# Designing a minibinder against an IclR family regulator

Our target is an IclR family transcriptional regulator domain-containing protein from Mycobacteriales: MPAHATGVGKALLAGSSDDVLAAVIATGLPRVGPRTITTPGPLVRQLKRISASGIAYEHEESAPGVACVASAIRVDGGPPVAAVSASGWIGKVDIRRVGPAVHTTALSIARALPSKSQ

We start from this 74-residue minibinder: SFEKALRKLAVKHLKRLREDVAKILGDKFVAGPPPSRGRKPKADSPPVELYFEAVIADSSGGVEVSFDEDDLDV

This is the structural model for those sequences.
């Protein structure tokens, strides 16, 4: 699954280097679902918001009817090493209600991982 | 190993996340299969299904490995 088309992918991209982002944009941002972000400007703007909030949302970007929330796990302020996500069907749940819990879980995992001295 | 520590912590915290979400969404919530399997439930049918997972990042901003609460026991 292309990184720009998923909540998890966007969470990871938001904390990744400019070189990684440029490489993803260079793939052409192919459409995967009905709401996939297919242009660089809107993608970059959303990634900046995700970097500030710590939470990435997806709304039918990877598949019709699918919603996702994801938050990246970072150690010592480095690039993301992992992410946590919750996915569901738009008609069944408002995924925004789950976002803070997902974010807290990612932060809790980050704090429990071995420090940089390991 | 870092990956082993991450996997163990992720499974523990995914179980906790599920419990926390049950409090947020109420009794109509259960953990469900990945939506990517293409099975779309009716909008009004209980329960509310959410899939929880953790992923390990690769160097390209993508996913190297994905796992959920059932992957701890190997």
């Amino acid at each position: 699954m292309p990184a720009h088309a998923t909540g998890v992918g966007k969470a990871l991209l938001a904390g990744s280097s400019d070189d990684v982002l440029a490489a993803v944009i260079a793939t052409g941002l192919p459409r995967v679902g009905p709401r996939t972000i297919t242009t660089p400007g809107p993608l970059v703007r959303q990634l900046k918001r995700i970097s500030a909030s710590g939470i990435a949302y997806e709304h039918e970007e990877s598949a019709p009817g699918v919603a996702c929330v994801a938050s990246a796990i970072r150690v010592d302020g480095g690039p993301p090493v992992a992410a946590v996500s919750a996915s569901g069907w738009i008609g069944k749940v408002d995924i925004r209600r789950v976002g803070p819990a997902v974010h807290t879980t990612a932060l809790s995992i980050a704090r429990a991982l071995p420090s940089k001295s390991q | 190993s870092f990956e082993k520590a991450l996997r163990k912590l992720a499974v523990k915290h995914l179980k906790r996340l599920r419990e926390d979400v049950a409090k947020i969404l109420g009794d109509k919530f259960v953990a469900g299969p990945p939506p990517s399997r293409g099975r779309k439930p009716k909008a009004d049918s209980p329960p509310v299904e959410l899939y929880f997972e953790a992923v390990i990042a690769d160097s390209s901003g993508g996913v190297e490995v994905s796992f959920d609460e059932d992957d701890l026991d190997v």

Let's look at the site. The binder's first helix lies along a largely hydrophobic target surface running from V93 to L113. Its first strand pairs with a target strand through backbone hydrogen bonds to V81, A83, S85 and S87, and the intervening loop meets the target's W89 and K92. Nothing here is measured; every structure and outcome is computed. Each variant is made from, and compared with, the best design so far, which we call the incumbent.

1. With L9Y, H13L and S45Q, the modelled complex seems about as tightly bound. Leucine at binder position 13 covers the target's S108 and I109 just as histidine does. Y9 keeps target A112 but loses L113, and Q45 gives up a hydrogen bond to target K92. We keep the starting design.

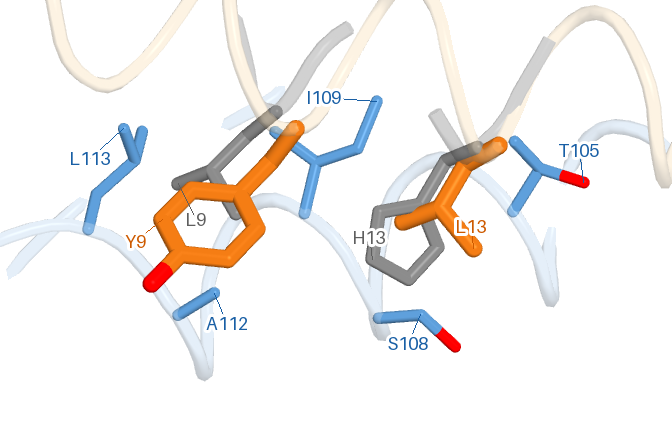
H13L and L9Y beside target S108, I109, A112 and L113, with old side chains gray, new ones orange and target residues blue. Here and below, any dashes link polar atoms that lie close in one sampled model; the text counts only contacts that most of the models share.

2. The K40V, A43Q, V55A variant is predicted to roughly keep the incumbent's affinity. V40 still rests on target W89. A55 loses the packing against target V8 and A83 but retains its backbone bond to A83, which may be why trimming is tolerated. The incumbent stays.

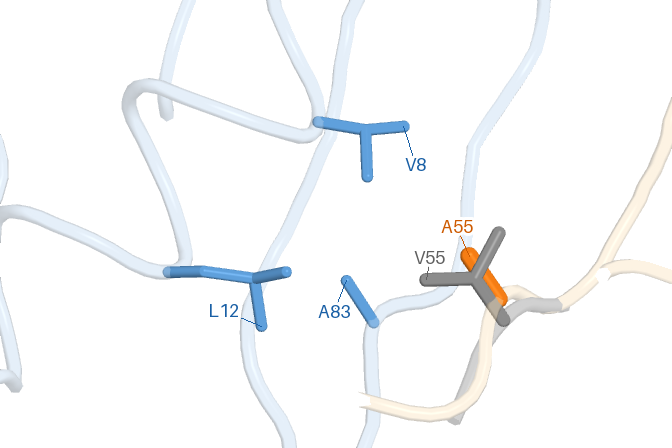
V55A with target V8, L12 and A83.

3. Introducing L50P, E53D and S60A is expected to lower binding. Proline settles against target V93, which leucine only grazes, and D53 keeps the backbone bond to target S85. However, the binder shifts, and its P35 leaves target V66, S87 and G88. We cannot assign that to one substitution.

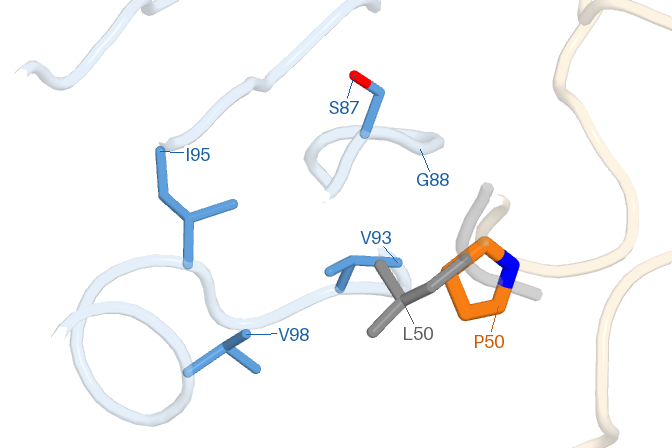
L50P among target S87, G88, V93, I95 and V98.

4. With L14D, K40L and E53D, predicted binding weakens sharply. Position 14 loses its light touch on target V84, position 40 moves from target W89 to V66, and the binder again shifts. A carboxylate facing a valine is plausibly costly, though E53D is now common to two weaker variants.

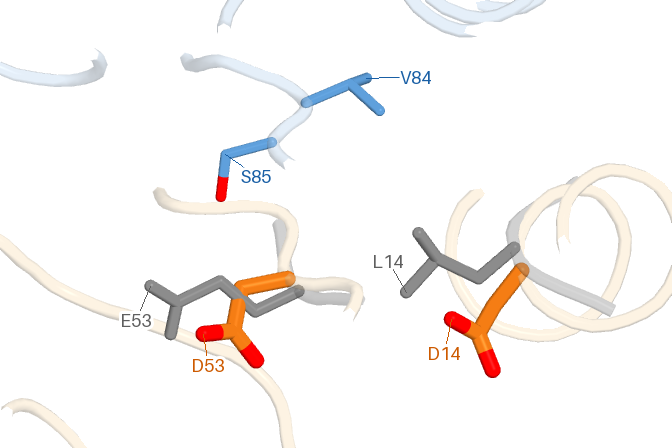
E53D and L14D near target V84 and S85.

5. With L6M, L17F and V55L in place, the binder is predicted to fall far below the incumbent. The original residues all make hydrophobic contacts: L6 with target A82 and L113, L17 with A101 and V102, and V55 with V8 and A83. Crowding is possible, but the variant cannot be placed reliably, so we have no new contacts to inspect.

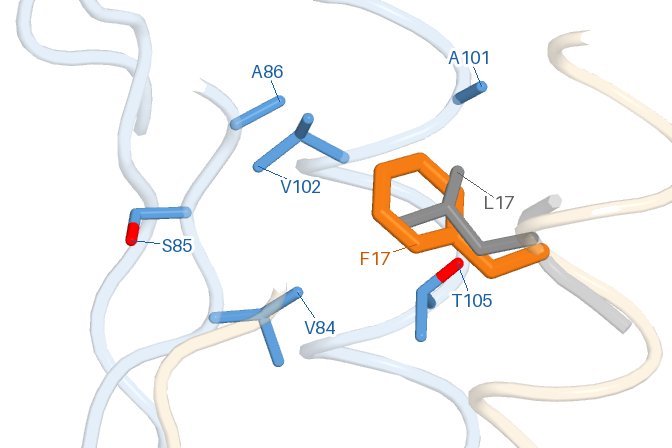
L17F with target V84, A86, A101, V102 and T105.

6. With P46W, A54F and S60E, the computed complex seems about as tight as before. A54 only brushes the target strand, whereas phenylalanine reaches target I73, A82 and V84. Meanwhile, binder V55 loses its packing on A83, and W46 takes over from S45 in bonding to target K92. The extra contact brings no net gain, and the incumbent stays.

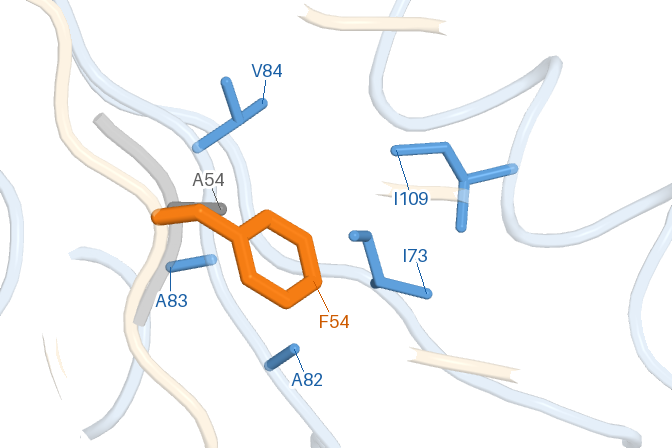
A54F with target I73, A82, A83, V84 and I109.

7. The A22K, P47L, A57V variant is predicted to gain affinity. Valine keeps alanine's backbone bond to target V81 and its packing on target L12 and V81. Its branched side chain favors strands and may fill this spot better. K22 makes no steady contact and L47 only skims target K92, so A57V is the likeliest contributor, although it is not isolated. Elsewhere, binder A43 gains a hydrogen bond to K92. All three substitutions carry forward.

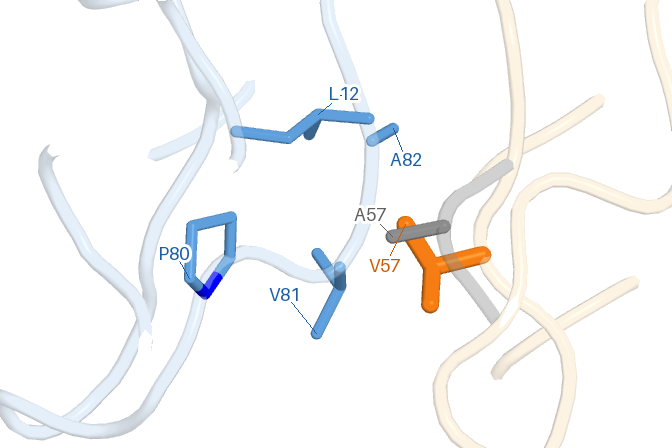
A57V beside target L12, P80, V81 and A82.

8. With E19D, V48I and L50P, predicted binding improves. Position 48 trades packing on target V93 for packing and a backbone bond with K92. P50 turns leucine's glancing contacts into packing on target V93, I95 and V98, while D19 stays off the interface. Binder F29 also gains contact with V93. Remember that L50P is part of the weaker variant 3, so any benefit seems to depend on its company. This becomes the incumbent.

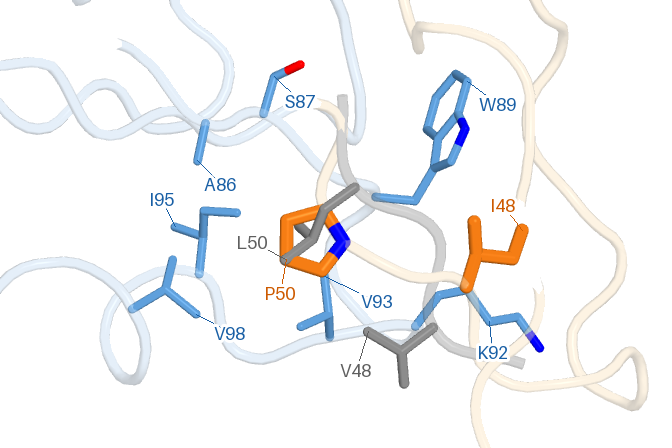
L50P and V48I with target W89, K92, V93, I95 and V98.

9. With Y51D, V57L and S66T in place, the modelled binder badly underperforms the incumbent. D51 and L57 keep their backbone bonds to target S87 and V81, and T66 makes no steady contact. Binder P50 loses target V98, which hardly explains so large a drop. Both aspartate and leucine favor strands less than the residues they replace, and that may matter.

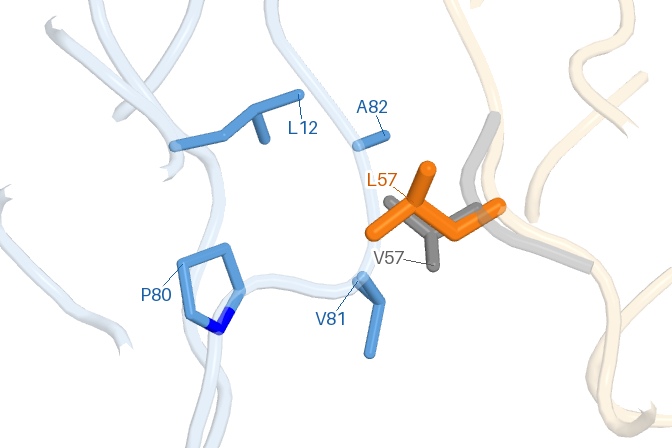
V57L beside target L12, P80, V81 and A82.

10. With E3R, A31V and V57L, the predicted complex seems more loosely bound. Positions 3 and 31 stay off the target, and L57 still meets target L12 and V81. In the binder's loop, S45 and I48 each lose a hydrogen bond to target K92. As the only interface substitution, V57L is the natural suspect.

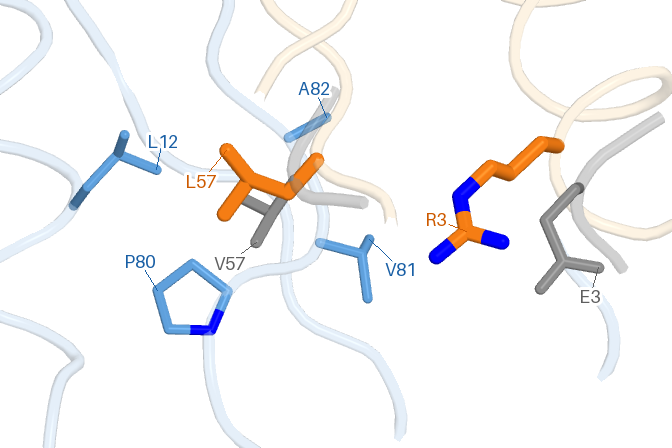
V57L and E3R, shown with target L12, P80, V81 and A82.

11. The K4A, Y51D, F67I variant is expected to lose a great deal of affinity. Only position 51 touches the target, and its backbone bond to S87 survives. Binder P35 loses target S87, and P50 loses I95. Both Y51D variants fall steeply, suggesting that tyrosine helps support the strand and neighboring loop.

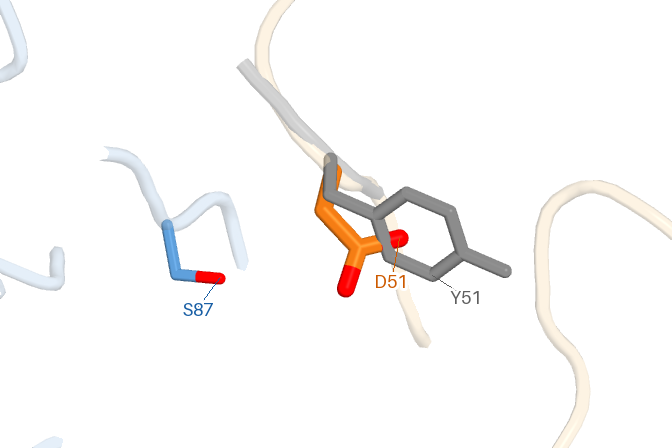
Y51D opposite target S87.

12. Introducing L17K, L25Y and K40F is predicted to lower binding greatly. K17 keeps target A101 and T105 but loses V102, and it brings a charge onto a mostly nonpolar surface. That cost may outweigh the gains at Y25, which packs against target V93 and V98 and bonds to the D94 backbone. F40 retains target W89 and adds G65.

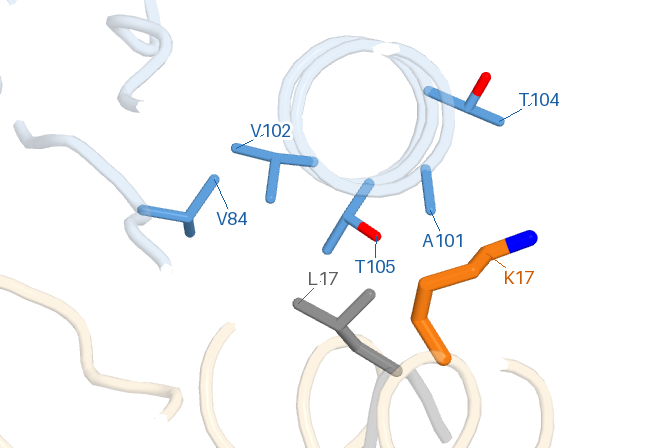
L17K with target V84, A101, V102 and T105.

13. With L25Q, A54W and V55W, computed binding weakens severely. W55 spreads across target A3, V8, G9 and L12, but the backbone bond to A83 disappears and the binder shifts. W54 meets target A82, and Q25 bonds to the target backbone at K92 and D94. Two adjacent tryptophans may be too bulky for the strands to pair properly.

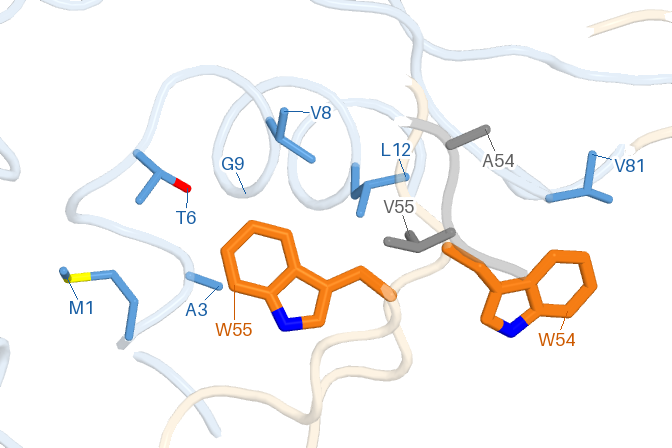
V55W and A54W near target A3, V8, G9 and L12, with the old binder laid onto the new pose.

14. With L9K, P50W and E53H in place, the binder is predicted to trail the incumbent by a wide margin. W50 keeps proline's partners and adds target A86, S87 and G88, while H53 adds a hydrogen bond to target S85. But K9 loses target L113, and the binder's loop loses contacts at F29, K40 and S45. The helix may suffer from the charge, or the loop from the bulk.

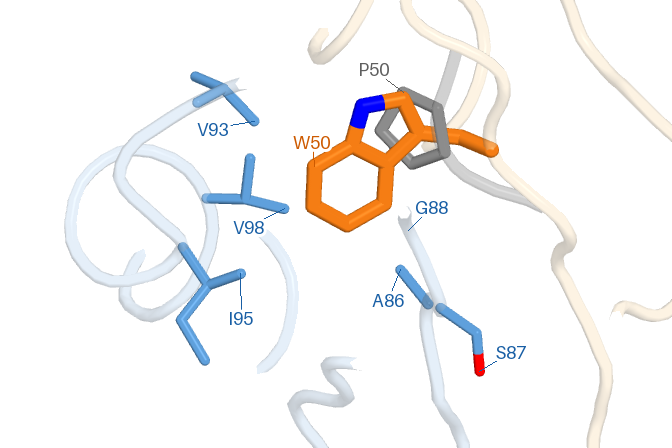
P50W among target A86, S87, G88, V93, I95 and V98.

15. With K40L, E53F and V57L, the modelled complex seems far looser. Position 40 releases target W89, and position 57 moves from target L12 and V81 to A86 and S87. Although F53 still bonds to target S85, that displacement suggests the original strand pairing has come undone.

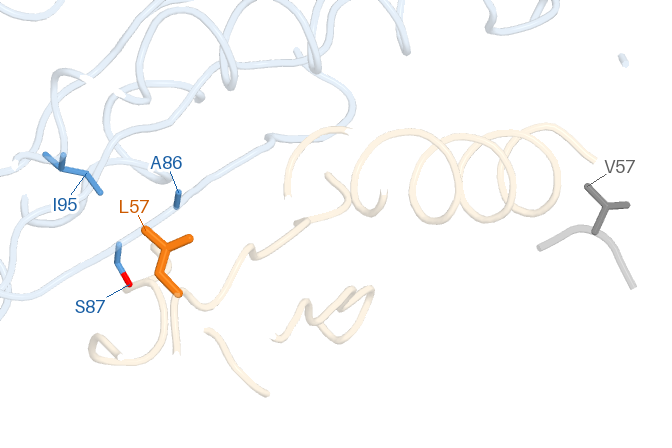
V57L near target A86, S87 and I95, with the old binder laid onto the new pose.

16. The A5M, G38I, K40W variant is predicted to lose much affinity. M5 keeps target P114, but I38 and W40 leave the neighborhood of target W89 for the region around target A3, V8 and L12. The binder shifts, and its L6 loses target V81 and A82. The new hydrophobic residues may favor a competing loop placement.

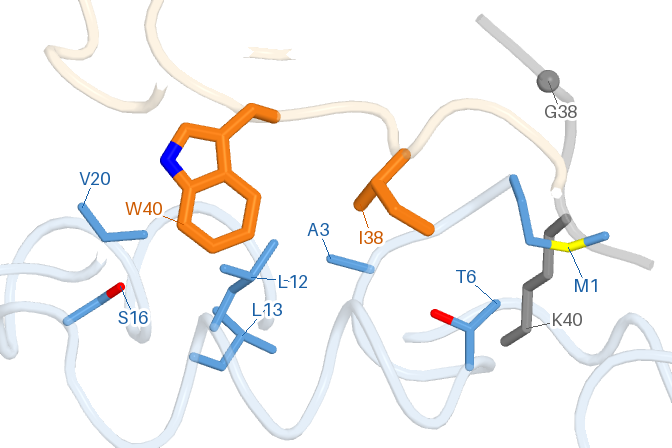
K40W and G38I near target A3, L12, L13 and V20, with the old binder laid onto the new pose.

17. Introducing H13L, L14Y and P41M is expected to lower binding drastically. In the incumbent, H13 covers target S108 and I109, L14 grazes V84, and P41 rests on W89 and K92. The variant has no dependable placement to compare. Since variant 1 tolerates H13L, suspicion falls on the bulkier Y14 or the loss of proline's rigidity.

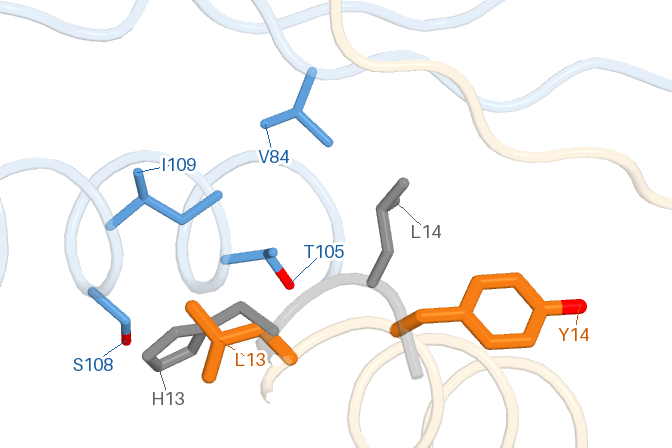
H13L and L14Y with target V84, T105, S108 and I109.

The best design is therefore variant 8, which carries E19D, A22K, P47L, V48I, L50P and A57V and is predicted to bind far better than the start: SFEKALRKLAVKHLKRLRDDVKKILGDKFVAGPPPSRGRKPKADSPLIEPYFEAVIVDSSGGVEVSFDEDDLDV

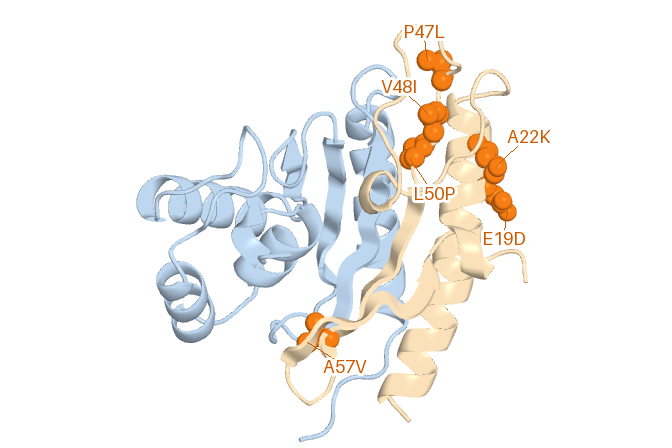
The final complex, with the target pale blue, the binder pale orange and side chains that differ from the start as orange spheres.

So what does this target want? First, the predictions favor a binder strand whose positions 51, 53, 55 and 57 pair with target S87, S85, A83 and V81. They favor tyrosine at 51, glutamate at 53, valine or alanine at 55, and valine at 57. Second, they favor a hydrophobic helix face, with binder F2, L6 and L9 around target L113, and L17 and V21 against target V102 and V98. Third, they favor a loop that holds target W89 with P35 and P41, bonds to K92, and combines I48 with a compact P50 against target V93, I95 and V98.

The predictions argue against charges at binder positions 9, 14 and 17, aspartate in the strand, leucine at 57, and tryptophan at 40, 50 or 55. Because the substitutions come in groups, each of these preferences is an inference. Across the variants, added contacts bring no predicted benefit when the strand pairing gives way.